The starting design is an antibody Fv set against a DUF2007 domain-containing protein from the Terrabacteria group.

Target: MARPKTLVAAAEFDDRSQAEEAWALLNDAGIPANVETDPGPLGRRVVSRVFVHRRDLDEAQRVLTPYVTGLG

Starting design: VH: QVQLPESGPRLVKPSETLSLTCSVSGESITNKHYAWTWIRQHPGKGLEWIGNIYSKGVRIYSPSLKTRLTISIDTSKNQFYLRLNSATAADTAVYYCARILIIKLSPMIVLQSMDVWGQGTTVTVSS VL: DIVMTQSPLSLPVTPGEPASISCRSSQSVVESDGNNFLDWYLQKPGQSPQLLIYLASNRFSGVPDRFSGSGSGTYFTLKISRVEAEDVGVYYCMQSIKNPWTFGQGTKVEIK

Backbone model:
């Protein structure tokens, strides 16, 4: 099923569990989000992405910044 | 002393993939205080941010490039990479890798500034 | 995208005299804590950029105190109190509050 064009990826992950943690943070902040796992751009690796509505992208990325910068 | 030399082919044909390597020395690419970025400078023009990669492989891309862009990391080689598919003349630029200093200002607010830059490598996309 | 507009684009200076560069953003670069997510970078001739100022007014380590940054919201200024020959190059402001991160078009400072 094709992804609606109004949905955009806020971040890309190698690990689906990290994408699901990001999804939980967005959900806690009241931002609707979906996790999808797809082949990468060249089909060489599996990637997970968290998608939000385009209008929410700025807020979503702001909410995710502490998480992505704190991954150690 | 931290250094970030860029390497890769200097000439890329249109429609082919532009591929670059940033070799990080003097610092572990997995250090929690840092993230890694690619920035390019077009001929006679200013700077354009391309995207970031964090030590665990999380990527955030510029919207204008994201459909053609892959940034990846190899912690065992202390390197990170840029791949840009379907190259055109518009991709001709000097490419820099840089270290992002991560400063936690509060639990919710984080500053990211580029405190160390590579020397830059020129890539020309031409037939 | 947040558009960063610098003025002037070219700034010929006499050594020993002050210089001032402005940067205007099309949207606020202020975070909820009041910090301005505005950096200044200098690219000297033949070199890569180097960080000068972060959070609008904080000098990065090793940057001489003749450099100072000020401003808030959408308007920012970088000042050099007494220009030295080593200060020539292109100065860029950059915002990091919104994806994509964007730079000003640059201000070329040169000795006249």
């Amino acid at each position: 099923m094709a992804r609606p064009k109004t949905l955009v990826a806020a971040a890309e992950f190698d690990d689906r569990s990290q994408a699901e943690e990001a999804w939980a943070l967005l959900n806690d902040a009241g931002i609707p989000a979906n996790v999808e796992t797809d082949p990468g751009p060249l089909g060489r690796r599996v990637v997970s992405r968290v998608f939000v509505h385009r209008r929410d992208l700025d807020e979503a990325q702001r909410v995710l910044t502490p998480y992505v910068t704190g991954l150690g | 002393q931290v250094q970030l030399p860029e390497s890769g082919p200097r000439l890329v044909k249109p429609s082919e993939t532009l591929s670059l390597t940033c070799s990080v020395s003097g610092e572990s690419i997995t250090n929690k205080h840092y993230a890694w970025t690619w920035i390019r400078q077009h001929p006679g023009k200013g700077l354009e941010w391309i995207g970031n990669i964090y030590s665990k492989g999380v990527r955030i891309y510029s919207p204008s490039l994201k459909t053609r862009l892959t940034i990846s990391i190899d912690t065992s080689k202390n390197q990170f990479y840029l791949r840009l598919n379907s190259a055109t003349a518009a991709d001709t630029a000097v490419y820099y890798c840089a270290r992002i200093l991560i400063i936690k200002l509060s639990p919710m607010i984080v500053l990211q500034s580029m405190d160390v830059w590579g020397q830059g490598t020129t890539v020309t996309v031409s037939s | 995208d947040i558009v960063m507009t610098q003025s002037p684009l070219s700034l010929p200076v006499t050594p020993g005299e002050p210089a001032s560069i402005s940067c205007r953003s099309s949207q606020s670069v202020v975070e909820s804590d009041g910090n301005n997510f505005l950096d200044w970078y200098l690219q000297k001739p033949g070199q890569s950029p180097q960080l000068l100022i972060y959070l609008a007014s904080n000098r990065f380590s090793g940057v001489p105190d003749r450099f100072s940054g000020s401003g808030s919201g959408t308007y920012f200024t970088l000042k050099i109190s007494r220009v030295e020959a080593e200060d020539v190059g292109v100065y860029y402001c950059m915002q990091s509050i919104k994806n994509p991160w964007t730079f000003g078009q640059g201000t070329k400072v040169e000795i006249k």

HC and LC mark the binder's heavy and light chains, numbered sequentially rather than by an antibody scheme. CDR-H2 lies along the target strand carrying Glu12 and Phe13 and reaches the end of its last helix, where CDR-H3 meets target Thr69. The light chain touches target Asp58, Gln61 and Arg62. All structures and outcomes here are a model's predictions, plausible but untested by experiment.

Each candidate is one mutation of the baseline, the best design so far.

## Candidate 1: HC I60D

HC Ile60, in CDR-H2, lightly brushes target Ala10, Ala11, Gln61 and Val68. Would I60D help or hurt the interaction?

Result: Hurt, severely, by prediction. The model no longer places the binder reliably. A charge is probably costly in this largely nonpolar spot.

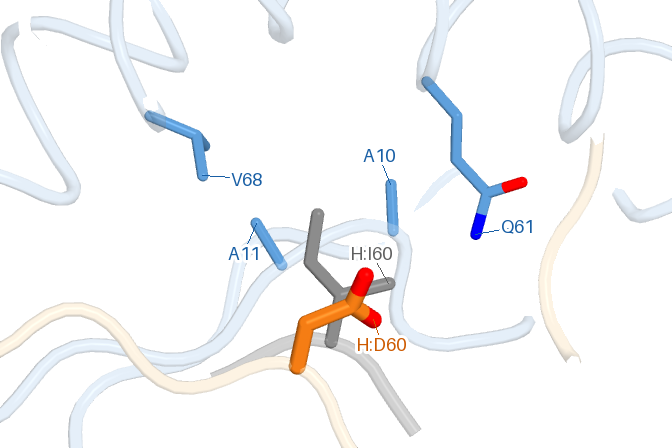
HC I60D beside target Ala10, Ala11, Gln61 and Val68, with the old side chain gray, the new one orange and target residues blue. Throughout, dashed lines are the polar contacts of just the one model drawn; the text goes by what most predictions agree on, which may be fewer bonds.

## Candidate 2: LC E31W

LC Glu31, in CDR-L1, rests against target Arg62 and forms a salt bridge with it. What does E31W do to binding?

Result: It weakens predicted binding. Tryptophan still touches Arg62, but that apparently cannot replace the charge pairing.

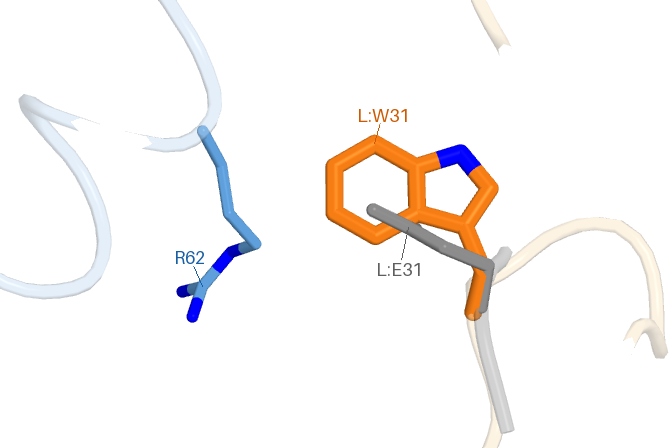
LC E31W with target Arg62.

## Candidate 3: HC V110Y

HC Val110, in CDR-H3, contacts target Thr69. Is V110Y something I'd regret ordering?

Result: No, it improves predicted binding and becomes the baseline. Tyrosine trades Thr69 for target Thr65, Pro66 and Leu71, while HC Lys32 and His33 also settle against Leu71. The larger ring likely helps by spanning the helix and the target's tail.

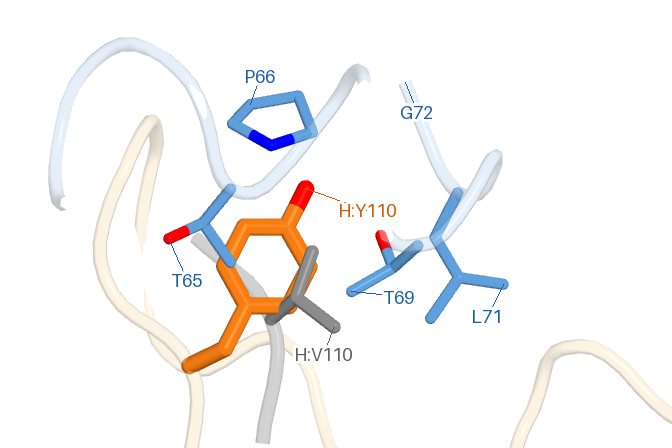
HC V110Y with target Thr65, Pro66, Thr69, Leu71 and Gly72.

## Candidate 4: HC I102L

HC Ile102, in CDR-H3, sits against target Thr69 and Leu71. I only have budget for variants that improve binding. Does I102L qualify?

Result: It doesn't; predicted binding falls sharply, and no dependable bound arrangement emerges. Leucine is the same size but branches farther from the backbone, so shape may be critical here.

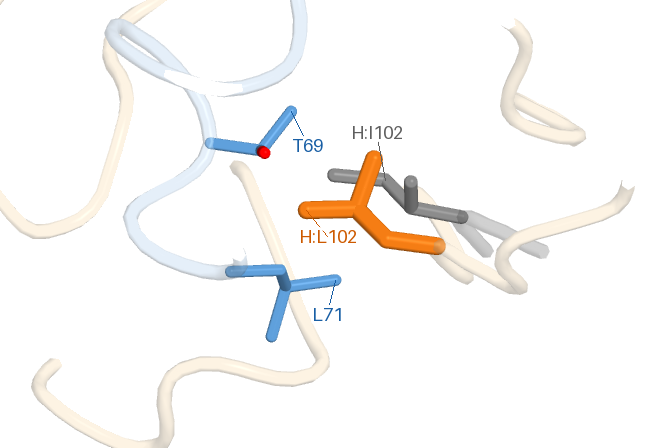
HC I102L with target Thr69 and Leu71.

## Candidate 5: HC R59T

HC Arg59, in CDR-H2, lies against target Glu12, shares a backbone hydrogen bond with it, and forms salt bridges to Glu12 and Asp14, despite target Arg45 nearby. Would R59T help or hurt?

Result: Hurt, badly, in the model, which cannot settle on a complex. Short, neutral threonine presumably leaves both acids without their partner.

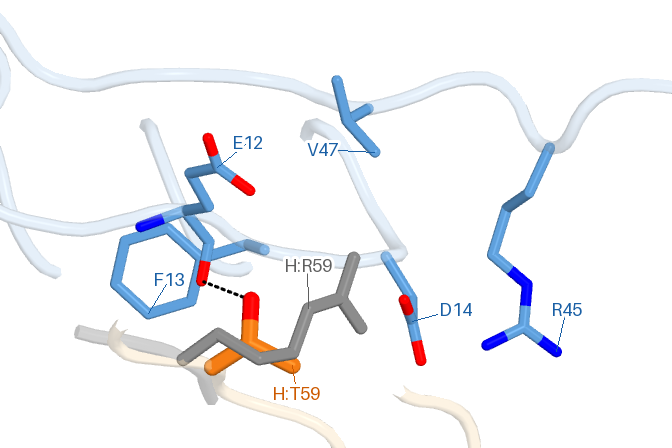
HC R59T with target Glu12, Asp14 and Arg45.

## Candidate 6: HC K32H

HC Lys32, in CDR-H1, leans on target Leu71. What does K32H do to binding?

Result: Predicted binding weakens. Histidine keeps the Leu71 contact, but neighboring HC His33 loses its own, and a hydrogen bond gained between LC Asn99 and target Gln61 doesn't compensate. A ring may fit less well here than an aliphatic chain.

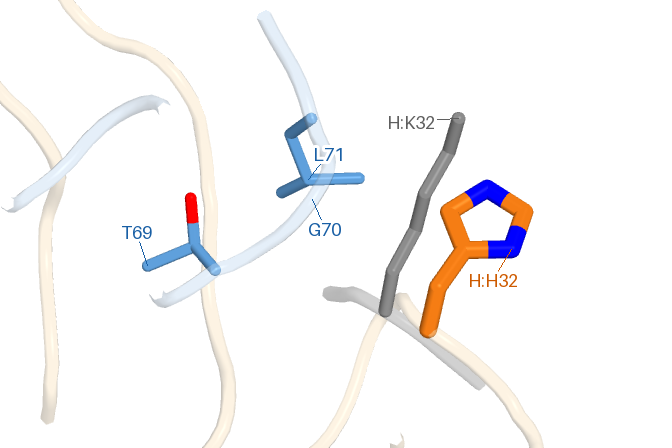
HC K32H with target Thr69, Gly70 and Leu71.

## Candidate 7: HC R59K

HC Arg59 bridges target Glu12 and Asp14. Would I regret ordering R59K?

Result: Probably; predicted binding gets much worse. Lysine keeps the backbone bond and the Asp14 salt bridge but loses the bridge to Glu12, even as HC Lys104 gains a hydrogen bond to the target Gly72 backbone. Arginine's broad guanidinium group seems necessary to engage both acids.

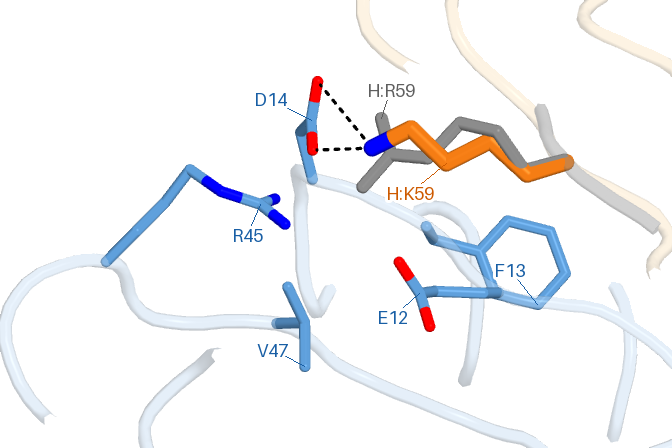
HC R59K with target Glu12, Asp14 and Arg45.

## Candidate 8: HC Q112F

HC Gln112, in CDR-H3, only grazes target Thr65 in this baseline. If I can pay only for improvements, does Q112F qualify?

Result: It qualifies; predicted binding goes up, and this becomes the baseline. Phenylalanine lies against target Thr65 and Thr69, and HC Lys104 and Tyr110 gain hydrogen bonds to the target Gly72 backbone. Fuller coverage of the helix may explain the gain.

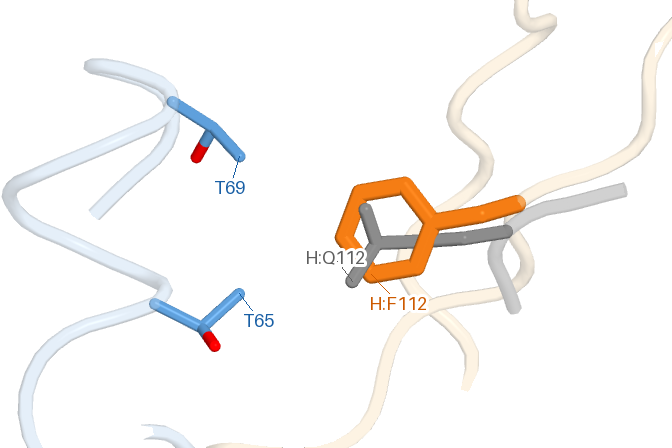
HC Q112F with target Thr65 and Thr69.

## Candidate 9: HC Y61F

HC Tyr61, in CDR-H2, touches target Glu12 and hydrogen-bonds to it. Would Y61F help or hurt?

Result: Neither, really, by prediction, so the baseline stands. The ring stays against Glu12, and the lost hydrogen bond appears to matter little.

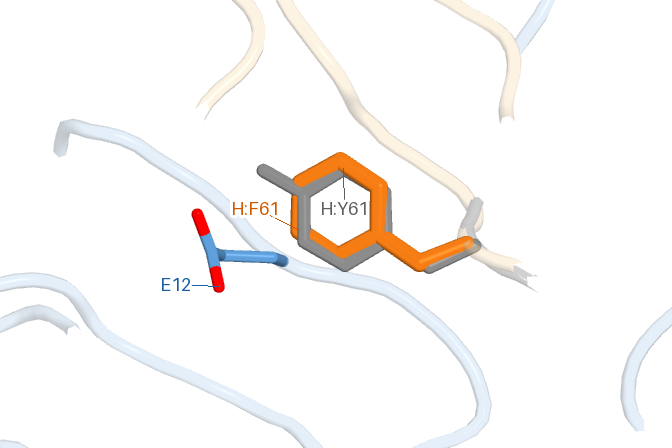
HC Y61F with target Glu12.

## Candidate 10: HC M108N

HC Met108, in CDR-H3, rests on target Val63. What does M108N do to binding?

Result: Nothing notable; predicted binding holds steady and the baseline stays. Asparagine leaves Val63 and skims target Arg62 and Pro66, while HC Ile60 moves against target Gln61. The Val63 contact looks dispensable.

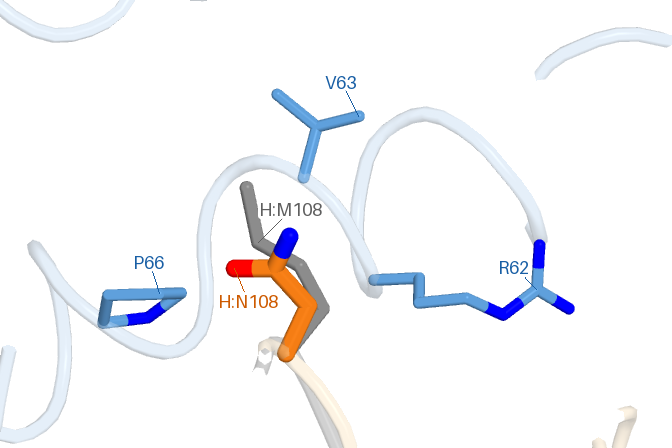
HC M108N with target Arg62, Val63 and Pro66.

## Candidate 11: HC K32G

HC Lys32 still contacts target Leu71. Is K32G an order I'd regret?

Result: Probably; predicted binding gets worse. Glycine hardly reaches target Thr69 and Leu71, although HC Ile60 gains contact with target Gln61. Removing the side chain likely leaves Leu71 less covered.

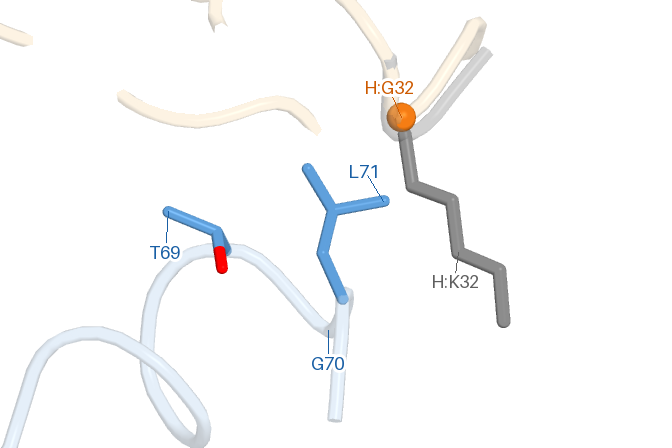
HC K32G with target Thr69, Gly70 and Leu71.

## Candidate 12: HC K32Y

K32Y puts an aromatic ring where HC Lys32 meets target Leu71. Does it earn a place in a budget reserved for improvements?

Result: It doesn't; predicted binding goes down. Tyrosine makes only glancing contact with target Thr69, Gly70 and Leu71, while HC Ile60 again picks up target Gln61. As with histidine, a ring seems a poor fit.

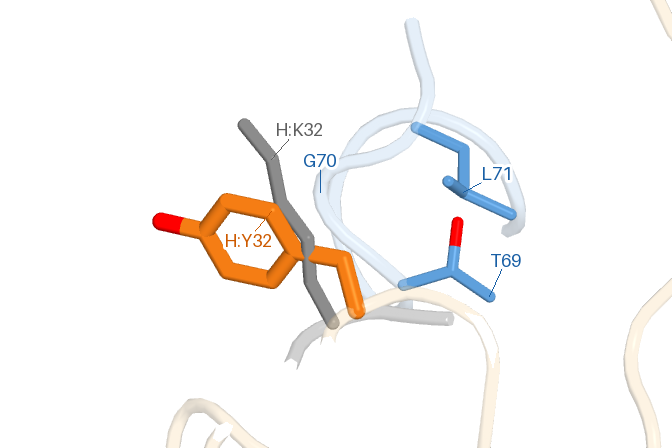
HC K32Y with target Thr69, Gly70 and Leu71.

## Candidate 13: LC K98S

LC Lys98, in CDR-L3, lies against target Asp58 and forms a salt bridge with it. Would K98S help or hurt?

Result: Help, according to the model, and it becomes the baseline. Serine hydrogen-bonds to Asp58. LC Asn99 gains a backbone hydrogen bond to Asp58 and another bond to target Gln61, which HC Ile60 now contacts too. The smaller residue may let the loop sit closer, outweighing the lost salt bridge.

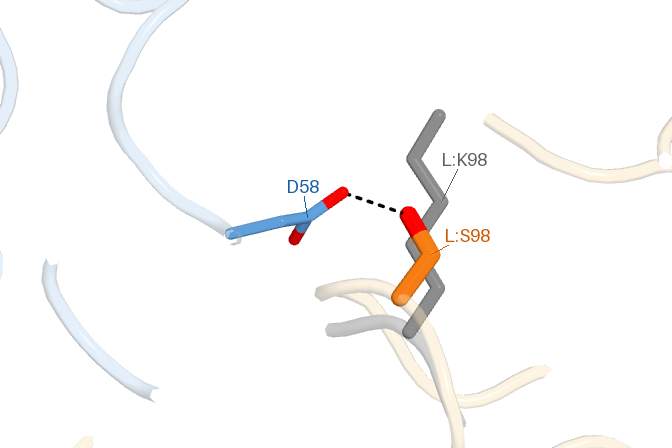
LC K98S with target Asp58.

## Candidate 14: HC F112Q

HC Phe112 covers target Thr65 and Thr69. What does restoring glutamine with F112Q do to binding?

Result: Nothing notable; predicted binding holds steady, and the baseline keeps phenylalanine. Glutamine just brushes Thr65, and HC Ile60 loses contact with target Ala11. The contacts don't explain why the earlier gain isn't undone, so phenylalanine's benefit may depend on the rest of the design.

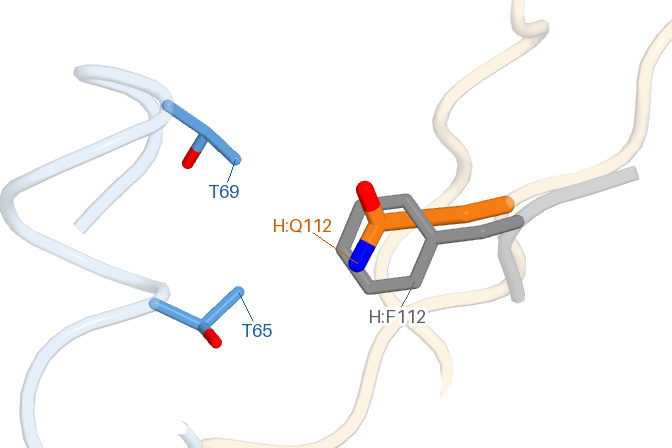
HC F112Q with target Thr65 and Thr69.

## Candidate 15: HC Y54S

HC Tyr54, in CDR-H2, presses on target Val68 and Thr69. Would I regret ordering Y54S?

Result: Probably; predicted binding gets far worse. Serine hydrogen-bonds to the Val68 backbone, but the ring's packing is gone. HC Ile60 also loses target Ala11, and HC Tyr110 its bond to target Gly72. The ring likely anchors the helix end and steadies surrounding contacts.

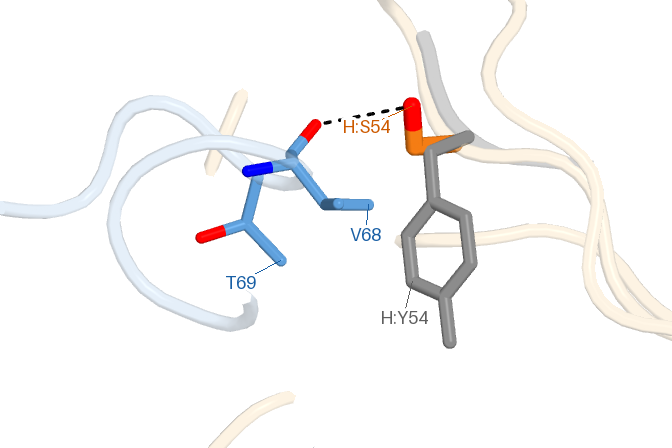
HC Y54S with target Val68 and Thr69.

## Candidate 16: HC K32V

HC Lys32 now hydrogen-bonds to the target Gly70 backbone as well as touching Leu71. With money only for improvements, does K32V qualify?

Result: It doesn't; predicted binding is flat, and lysine stays. Valine keeps the Leu71 contact without the hydrogen bond, and a salt bridge appears between LC Asp1 and target Arg54. Taken with histidine, glycine and tyrosine, this suggests aliphatic contact matters more here than charge.

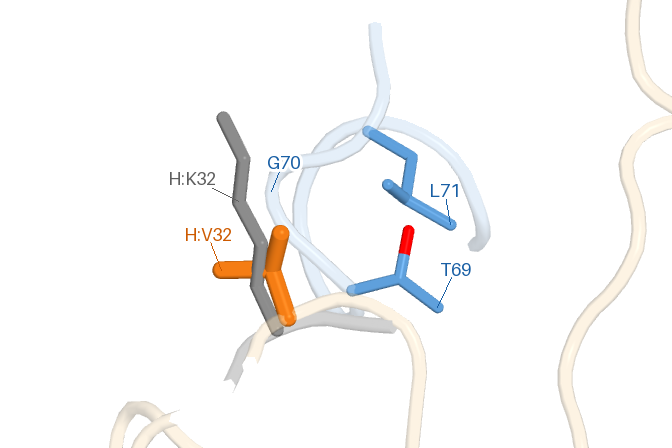
HC K32V with target Thr69, Gly70 and Leu71.

## Candidate 17: HC G57Q

HC Gly57, in CDR-H2, makes faint contact with target Glu12. Would G57Q help or hurt?

Result: Neither, really, in the prediction, and the baseline is unchanged. Glutamine only skirts target Glu12 and Asp14, apparently adding nothing useful.

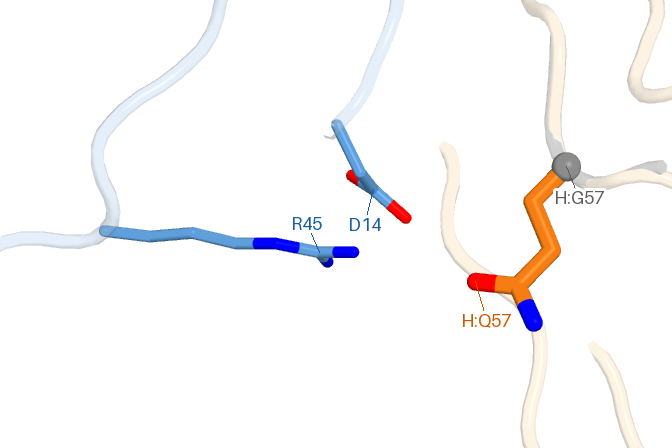
HC G57Q with target Asp14 and Arg45.

## The best design and what the target wants

The best design carries HC V110Y, HC Q112F and LC K98S. It is predicted to bind far better than the start, with a confidently modelled interface.

Final design: VH: QVQLPESGPRLVKPSETLSLTCSVSGESITNKHYAWTWIRQHPGKGLEWIGNIYSKGVRIYSPSLKTRLTISIDTSKNQFYLRLNSATAADTAVYYCARILIIKLSPMIYLFSMDVWGQGTTVTVSS VL: DIVMTQSPLSLPVTPGEPASISCRSSQSVVESDGNNFLDWYLQKPGQSPQLLIYLASNRFSGVPDRFSGSGSGTYFTLKISRVEAEDVGVYYCMQSISNPWTFGQGTKVEIK

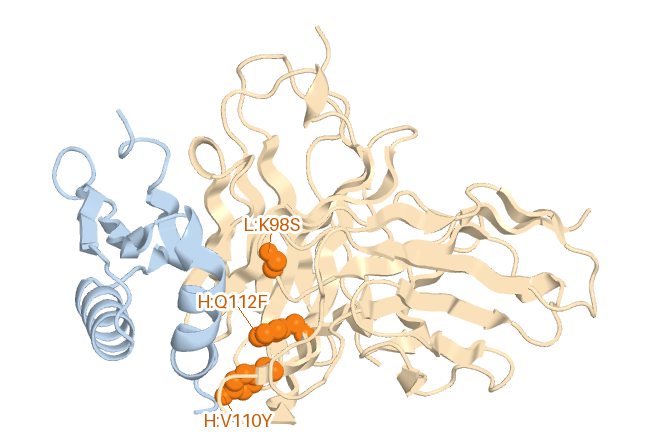
The final complex, with the target pale blue, the binder pale orange and side chains that differ from the start as orange spheres.

Around the target's last helix and tail, from Thr65 to Leu71, the predictions favor well-fitted nonpolar packing: tyrosine at HC 54 and 110, isoleucine at HC 102, and an aliphatic chain such as lysine or valine at HC 32. Phenylalanine at HC 112 is a less certain benefit.

Along the target's strand, they favor HC Arg59 paired with target Glu12 and Asp14, with nonpolar HC Ile60 next to it. On the light chain, they favor Glu31 opposite target Arg62 and a small hydrogen-bonding serine at 98 opposite target Asp58. HC 57, 61 and 108 tolerate the mutations tried.

The predictions argue against aspartate at HC 60, shrinking HC Tyr54, rings or glycine at HC 32, and tryptophan at LC 31. They also warn against assuming similar residues are interchangeable, since HC I102L and HC R59K are among the most damaging mutations modelled.